Scientist: What surface does this nanobody cover on the hemerythrin-like domain-containing protein from Streptomyces sp. MP131-18?

The target is: MRPVTDQTRLREMDDAAHLVRTGLKRLRAAADVDDVQALADVLRLTHDHHDREAGVLHALAALLGTVWTRLAEIGEEHTDQAADRLMPAVFWIEDEAGDRIDRVRETLAQANGTGSTTSVDWEA

The starting binder is: EVQLQASGGGFVQPGGSLRLSCAASGATLRILLMGWFRQAPGKEREFVSAIRNVGKEKHYYADSVKGRFTISRDNSKNTVYLQMNSLRAEDTATYYCAWGFQDPSGDQYTYWGQGTQVTVSS

Predicted structure:
């Protein structure tokens, strides 16, 4: 049976996780469209190597990094093994998923730049 | 801003040895992890070796390099080394150092150095 303060902390953690899931659900709803620019914008908000700190992937990596650091610093056999298993998720997620997102955004930007010229026929 | 400089690549015959170096400079951040990755033409980037610098210090190796490669560091120079012995043709790749840092807000970032070419050929 957990102490009362532990029960309060668990409720606060559950509430925080709910807010995160709600935010992601709103982004998913914004991405359920045929507008290519809106899709590119949602991807940028997920990851942009020029502004990694603002991306959703970074926030997830930072959450996992907080846990990883604590497990490694505790230094018991089982927390040390857990830190080892968590390490790739902490340090690889932005390089794996993020790099692919950057390349997709580049592809969408190139197609937009090559697929359309706003007419500049201002009678020059 | 953190900058990583990798060096020490070159041409070597199979069975030979090379020592790679990666030095960090720039803003002072807490170092969490110091590692090496490689990418051969037409392949995905893959993990090679790392030193964990949080809690107990630990050294990690990909299965393909265990027993042949040794990672080490010199804290006074902010430098990590990769001693590569018994080199094989399949070790031919561009080698990148990558370090994980913690910024003042407690977030972690991975910074990548420029690659250094290692070519193992008879």
């Amino acid at each position: 049976m957990r102490p009362v303060t532990d029960q309060t902390r668990l409720r606060e953690m559950d509430d925080a996780a709910h807010l995160v899931r709600t935010g992601l659900k709103r982004l998913r709803a914004a991405a359920d469209v045929d507008d290519v620019q809106a899709l590119a914008d949602v991807l940028r908000l997920t990851h942009d190597h020029h502004d990694r700190e603002a991306g959703v992937l970074h926030a997830l990596a930072a959450l996992l990094g907080t846990v990883w650091t604590r497990l490694a610093e505790i230094g018991e056999e089982h927390t040390d093994q857990a830190a080892d298993r968590l390490m790739p998720a902490v340090f690889w997620i932005e390089d794996e998923a993020g790099d692919r997102i950057d390349r997709v955004r580049e592809t969408l930007a190139q197609a937009n730049g090559t697929g359309s010229t706003t007419s500049v026929d201002w009678e020059a | 801003e953190v900058q990583l400089q990798a060096s020490g690549g070159g041409f070597v015959q199979p069975g030979g040895s090379l020592r790679l170096s990666c030095a960090a400079s720039g803003a002072t951040l807490r170092i969490l992890l110091m590692g090496w990755f490689r990418q051969a033409p037409g392949k995905e980037r893959e993990f090679v070796s790392a030193i964990r610098n949080v809690g107990k210090e630990k050294h990690y190796y990909a299965d393909s390099v265990k027993g042949r490669f040794t990672i080490s560091r010199d804290n006074s120079k902010n430098t990590v080394y990769l001693q590569m012995n018994s080199l094989r043709a399949e070790d031919t790749a561009t080698y990148y150092c990558a370090w994980g840092f913690q910024d003042p807000s407690g977030d972690q970032y991975t910074y990548w150095g420029q690659g250094t070419q290692v070519t193992v050929s008879s």

Colleague: A mostly helical face, where the target's hydrophobic Trp68, Met87, Phe91 and Trp92 lie beside acidic Glu73, Asp80 and Asp84. All structures and binding effects here come from computation, not measurement. Numbering runs sequentially along each chain, following no antibody scheme.

Scientist: The first step changes the binder's leucine 33 to asparagine, in CDR1. The leucine rests on target Met87 and Phe91. Is that predicted to weaken or strengthen the grip?

Colleague: Weaken it. No reliable pose emerges, but a polar amide probably suits those greasy side chains poorly. The starting design remains the incumbent, our best so far.

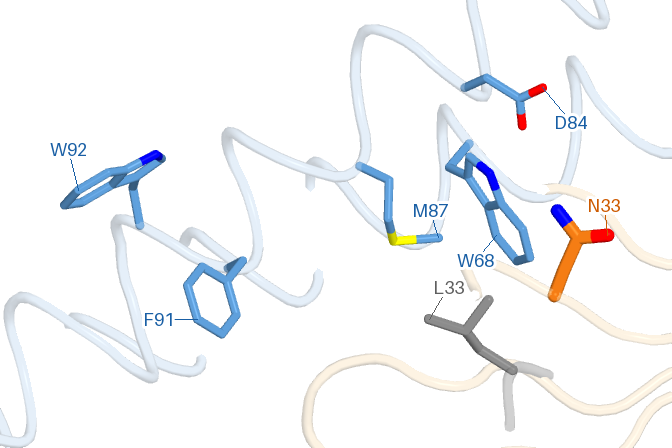
Leucine 33 to asparagine, with the old side chain gray, the new one orange, and target residues including Met87 and Phe91 blue. The close-ups each come from a single predicted structure, whose polar contacts are dashed; some don't hold up in repeat predictions, and the text doesn't count them.

Scientist: Now that substitution comes with valine 54 to methionine, in CDR2, where valine touches target Trp68, Thr69, Ala72 and Glu73. Does the pair reduce predicted binding?

Colleague: Yes, greatly, and the pose is uncertain. The loss exceeds that from Asn33 alone, suggesting the longer methionine also fits badly.

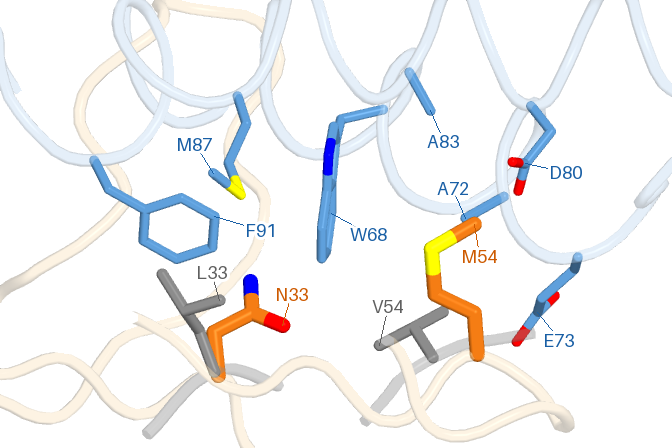
Valine 54 to methionine and leucine 33 to asparagine, overlaid on the earlier pose near target Trp68, Ala72 and Phe91.

Scientist: In CDR2, Lys58 forms salt bridges with target Asp80 and Asp84. Is lysine 58 to arginine harmful or helpful to the modelled complex?

Colleague: Helpful, and it joins the incumbent. Arg58 lies against target Asp80 and pairs with Asp84. Binder Lys56 gains a bridge to that Asp80, while binder Arg52 loses its bridge to Asp84. The broader guanidinium group may let the loop share these acids more favorably.

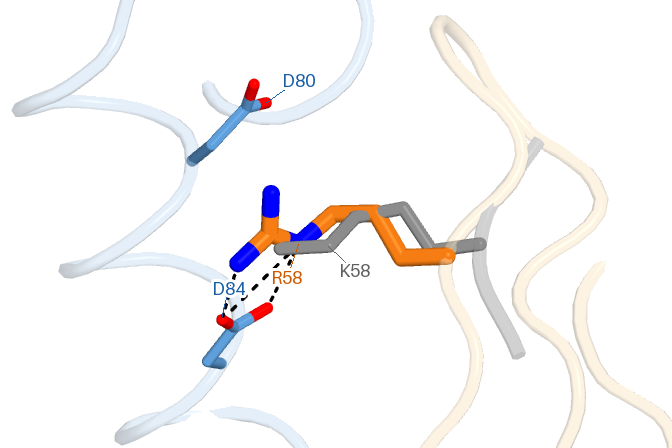
Lysine 58 to arginine, beside target Asp80 and Asp84.

Scientist: Take leucine 33 to aspartate with threonine 110 to isoleucine. The leucine now touches target Met87, Phe91 and Trp92; the CDR3 threonine hydrogen-bonds with target Arg52 and the Phe91 backbone. Is the expected grip weaker or stronger?

Colleague: Much weaker, with no dependable pose. Burying a charge among hydrophobic residues is probably costly, though either substitution could contribute.

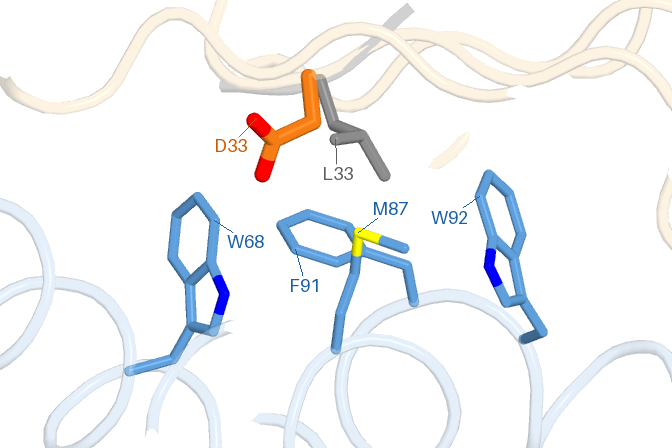
Leucine 33 to aspartate, overlaid on the earlier pose near target Met87, Phe91 and Trp92.

Scientist: Binder Leu32 sits against target Trp68 and Phe91. Does leucine 32 to proline reduce computed binding?

Colleague: Yes, sharply. The new contacts are unclear, but proline restricts the backbone and may distort CDR1.

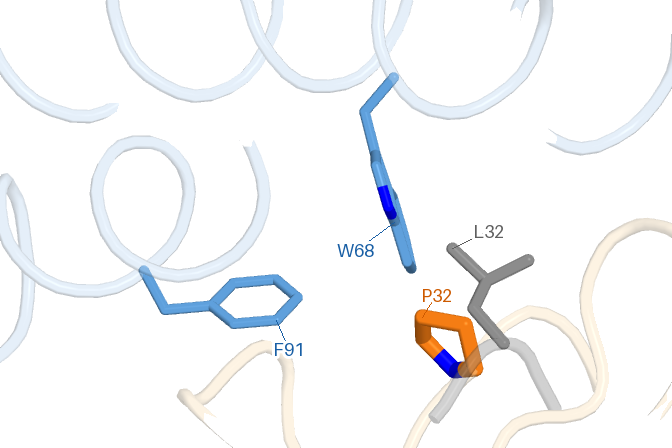
Leucine 32 to proline, beside target Trp68 and Phe91.

Scientist: What about glycine 55 to glutamate with threonine 110 to aspartate? The glycine grazes target Ala72 and Glu73, and the threonine has those hydrogen bonds. Harmful or helpful in the prediction?

Colleague: Very harmful, leaving the binder's placement uncertain. Both add negative charge facing an acidic surface, so repulsion is plausible.

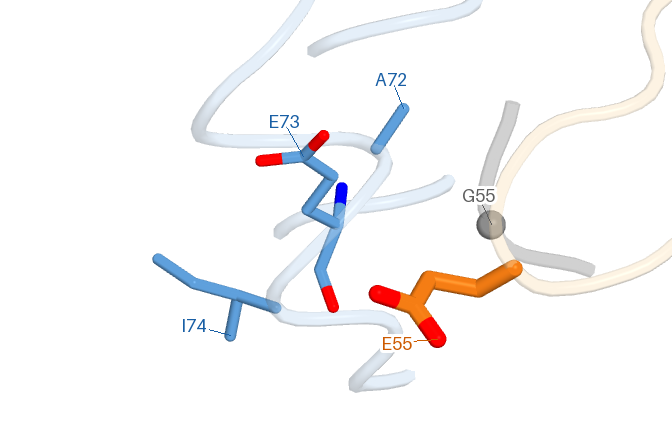
Glycine 55 to glutamate, overlaid on the earlier pose near target Ala72 and Glu73.

Scientist: Next is leucine 33 to tyrosine, on the hydrophobic patch, with arginine 58 to lysine, beside target Asp80 and Asp84. Do they weaken or strengthen the predicted grip?

Colleague: They weaken it greatly, and no pose is trustworthy. Lysine undoes the earlier gain, and tyrosine may be too bulky for the leucine's place.

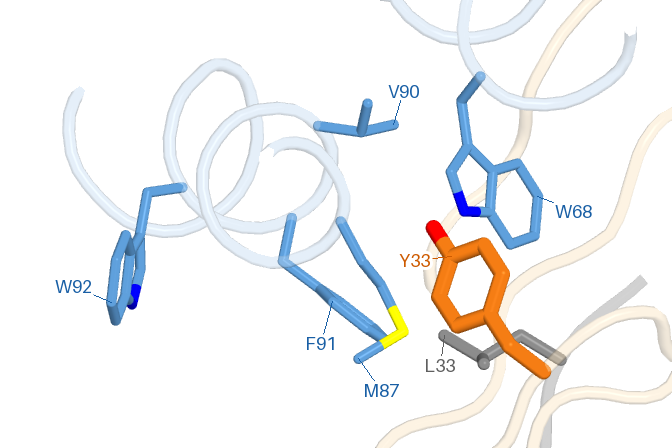
Leucine 33 to tyrosine, near target Trp68, Met87 and Phe91.

Scientist: The binder's Arg52 lies along target Trp68 and Ala72 and pairs with Asp80. Does arginine 52 to methionine reduce expected binding?

Colleague: Yes, severely. The geometry is unresolved, but methionine cannot form a salt bridge, which suggests that a long greasy chain is insufficient here.

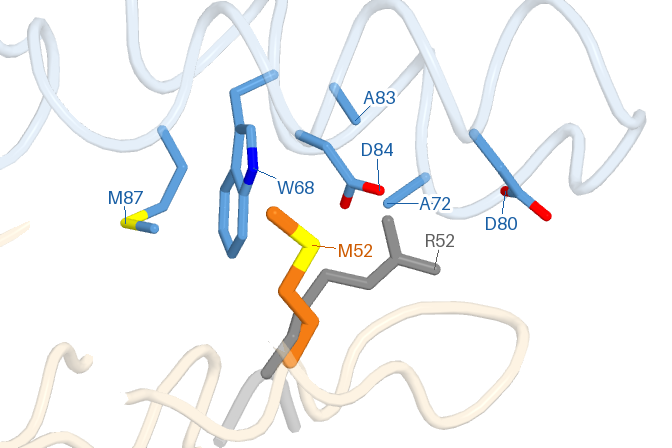
Arginine 52 to methionine, near target Trp68, Ala72 and Asp80.

Scientist: Consider arginine 52 to lysine with arginine 58 to tryptophan, replacing the salt-bridge partners of target Asp80 and Asp84. Harmful or helpful to the computed complex?

Colleague: Very harmful, with no convincing pose. Tryptophan removes a charge, and lysine may lack arginine's reach, but their effects cannot be separated.

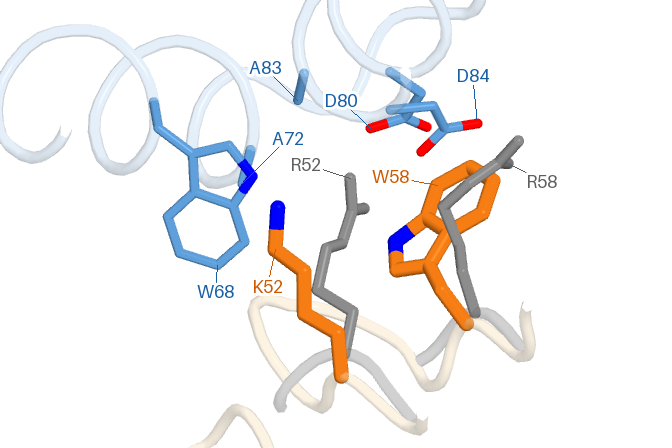
Arginine 58 to tryptophan and arginine 52 to lysine, overlaid on the earlier pose near target Trp68, Asp80 and Asp84.

Scientist: This step combines leucine 32 to valine with glutamine 108 to glycine. The leucine meets target Trp68 and Phe91; the CDR3 glutamine touches target Val90 and Phe91, hydrogen-bonding to the former's backbone. Is the modelled grip weaker or stronger?

Colleague: Weaker. Val32 keeps both aromatic partners, but Gly108 only brushes target His58, and binder Lys56 loses its bridge to target Asp80. The missing glutamine contacts may matter, though valine could share the blame.

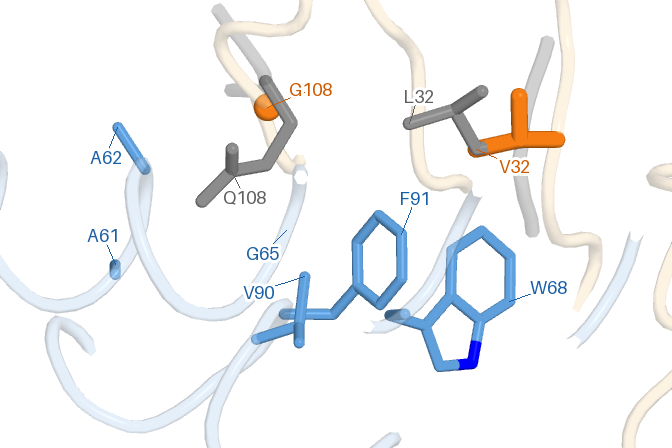
Glutamine 108 to glycine and leucine 32 to valine, near target Trp68, Val90 and Phe91.

Scientist: Now arginine 52 to leucine accompanies glutamine 102 to histidine. The arginine contacts target Trp68, Ala72 and Asp80, while the glutamine scarcely reaches target Thr69. Does this reduce predicted binding?

Colleague: Yes, greatly, and the contacts cannot be assigned. Losing the arginine's salt bridge is a plausible cause, although this pair does not isolate it.

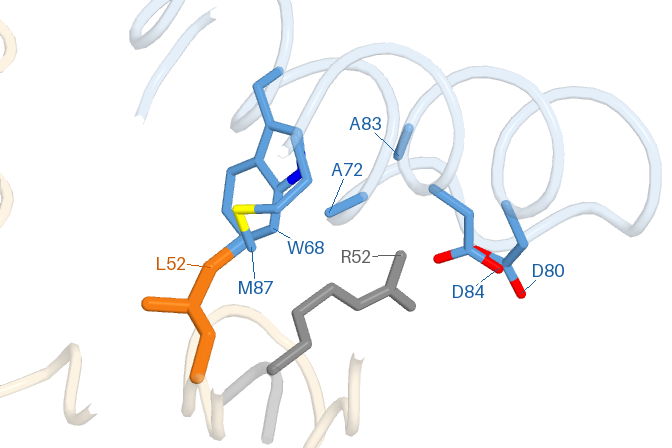
Arginine 52 to leucine, near target Trp68, Ala72 and Asp80.

Scientist: Is glycine 55 to isoleucine, where CDR2 skims target Ala72 and Glu73, harmful or helpful to the modelled complex?

Colleague: Very harmful, without a settled pose. Both replacements for this glycine appear in poor designs, so the loop may need its flexibility or small size.

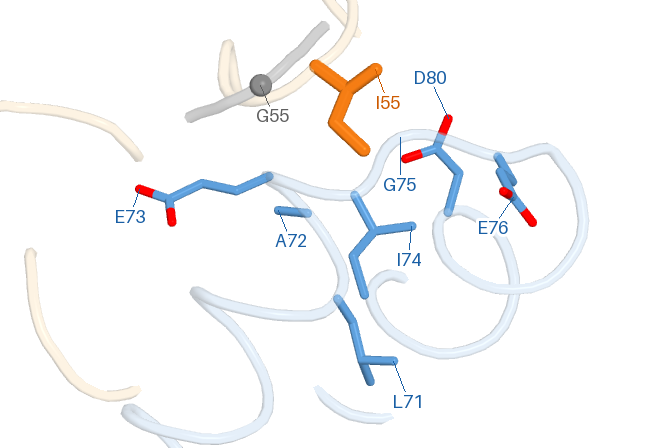
Glycine 55 to isoleucine, overlaid on the earlier pose near target Ala72, Glu73 and Gly75.

Scientist: Take lysine 56 to arginine with tyrosine 109 to asparagine. The lysine bonds to the target's Gly75 backbone and Asp80; the CDR3 tyrosine leans on target Glu53 and His58, hydrogen-bonding to the glutamate. Does the predicted grip weaken or strengthen?

Colleague: It strengthens, and both enter the incumbent. Arg56 keeps the lysine's contacts, Asn109 only grazes the tyrosine's partners, and binder Asp107 gains contact with target Ala62. Removing the ring may let CDR3 settle, but the contacts do not clearly explain the gain.

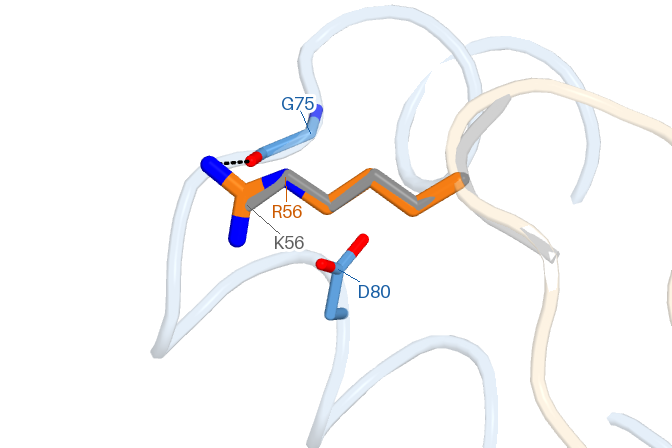
Lysine 56 to arginine, beside target Gly75 and Asp80.

Scientist: Does returning arginine 56 to lysine, at those contacts with target Gly75 and Asp80, reduce computed binding?

Colleague: No, it holds. Lysine makes both contacts, though binder Gln108 loses its bond to the target's Val90 backbone. Either cation seems adequate, pointing to Asn109 as the likelier source of the previous gain. The incumbent keeps Arg56.

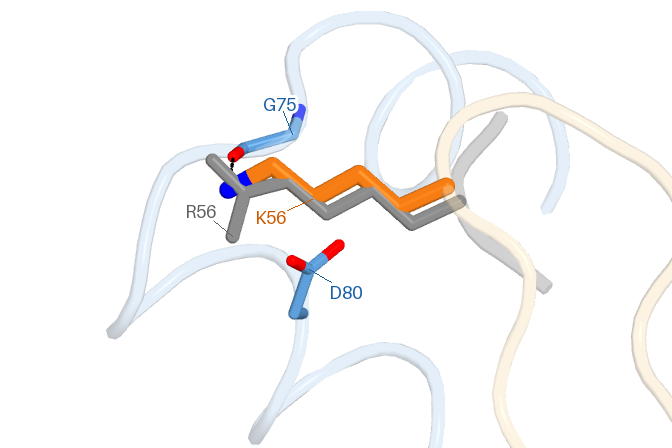
Arginine 56 to lysine, beside target Gly75 and Asp80.

Scientist: In CDR3, Gly100 hardly touches target Phe91. Is glycine 100 to arginine harmful or helpful to the predicted complex?

Colleague: Very helpful, and it is carried forward. The arginine lies against target Val90 and Phe91 and hydrogen-bonds to the Val90 backbone. Binder Leu33, Phe37 and Phe47 gain contacts with target Trp68, Phe91 and Met87 respectively, while binder Leu32, Leu33 and Arg58 lose packing against target Phe91, Trp92 and Asp80. The long side chain probably fills space that glycine leaves empty, with its polar tip anchoring it.

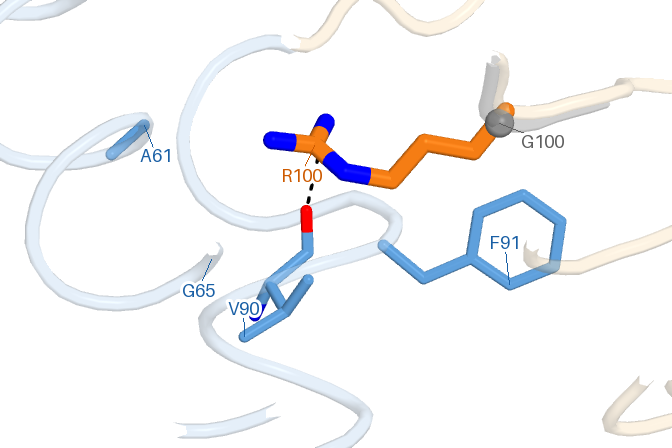
Glycine 100 to arginine, near target Val90 and Phe91.

Scientist: On this incumbent, binder Arg52 still meets target Trp68, Ala72 and Asp80. Does arginine 52 to leucine alone weaken or strengthen the expected grip?

Colleague: It weakens it greatly. Leucine keeps only the tryptophan contact. Elsewhere, binder Phe37 and Phe47 leave target Trp92, and binder Glu44 loses its bridge to target Arg103 and approaches the target's like-charged Glu96. The arginine's reach and charge apparently help position the whole binder.

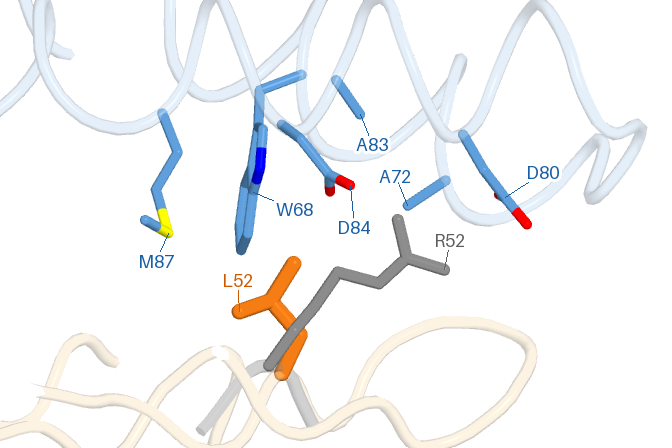
Arginine 52 to leucine, near target Trp68, Ala72 and Asp80.

Scientist: Binder Asn109 now hydrogen-bonds to target Glu53. Does asparagine 109 to serine reduce modelled binding?

Colleague: No, it stays about level. Serine just brushes target Glu53 and His58, so that hydrogen bond seems to add little. The incumbent retains asparagine.

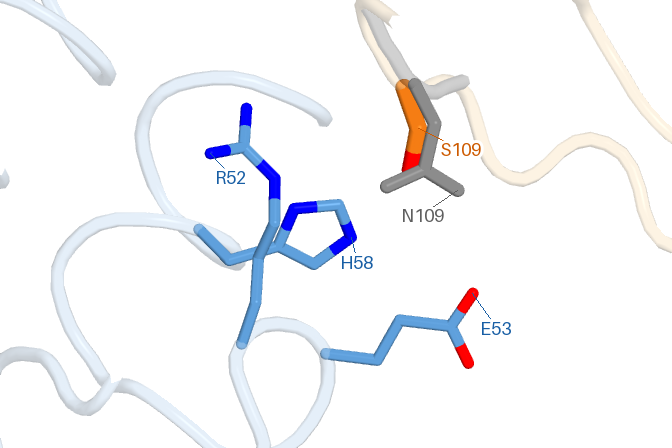
Asparagine 109 to serine, near target Arg52, Glu53 and His58.

Scientist: At the base of CDR3, Ala98 rests on target Phe91. Is alanine 98 to leucine harmful or helpful to the computed complex?

Colleague: Very harmful. Leucine still touches that ring, but binder Ala50 loses it, binder Phe47 leaves target Trp92, and binder Glu44 parts from target Arg103. Binder Arg30 also nears the target's positive Arg70. The extra bulk probably shifts the binder, outweighing new contacts from its Arg52 and Val54 to target Asp84 and Thr69.

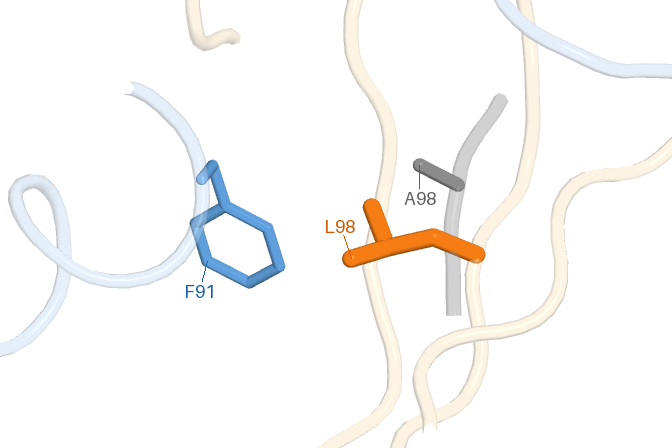
Alanine 98 to leucine, beside target Phe91.

Scientist: Which design is best overall?

Colleague: The one combining lysine 56 to arginine, lysine 58 to arginine, glycine 100 to arginine and tyrosine 109 to asparagine. It is predicted to bind far better than the start, with a confidently modelled interface.

Its sequence is: EVQLQASGGGFVQPGGSLRLSCAASGATLRILLMGWFRQAPGKEREFVSAIRNVGRERHYYADSVKGRFTISRDNSKNTVYLQMNSLRAEDTATYYCAWRFQDPSGDQNTYWGQGTQVTVSS

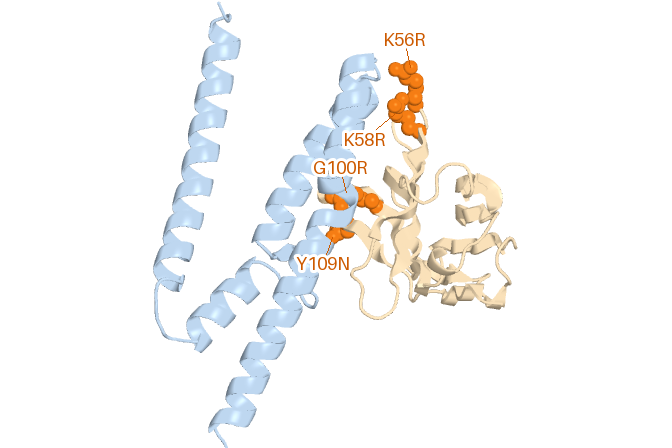
The whole final complex, with the target pale blue, the binder pale orange and side chains that differ from the start as orange spheres.

Scientist: So what does this target want from a binder?

Colleague: The predictions favor snug hydrophobic cover over target Trp68, Met87, Phe91 and Trp92, supplied by binder Leu32, Leu33, Val54, framework Phe37 and Phe47, and a small Ala98. Arginine at binder position 100 brings the largest gain, adding packing and a backbone hydrogen bond.

Opposite target Asp80 and Asp84, they favor a positive CDR2, with arginine at 52 and 58 and either arginine or lysine at 56. A small polar residue suffices at binder position 109.

They disfavor proline at binder position 32, polar residues at 33, hydrophobic replacements at 52, and added bulk at 55 or 98. New acidic side chains also look unfavorable, though that evidence comes only from paired substitutions.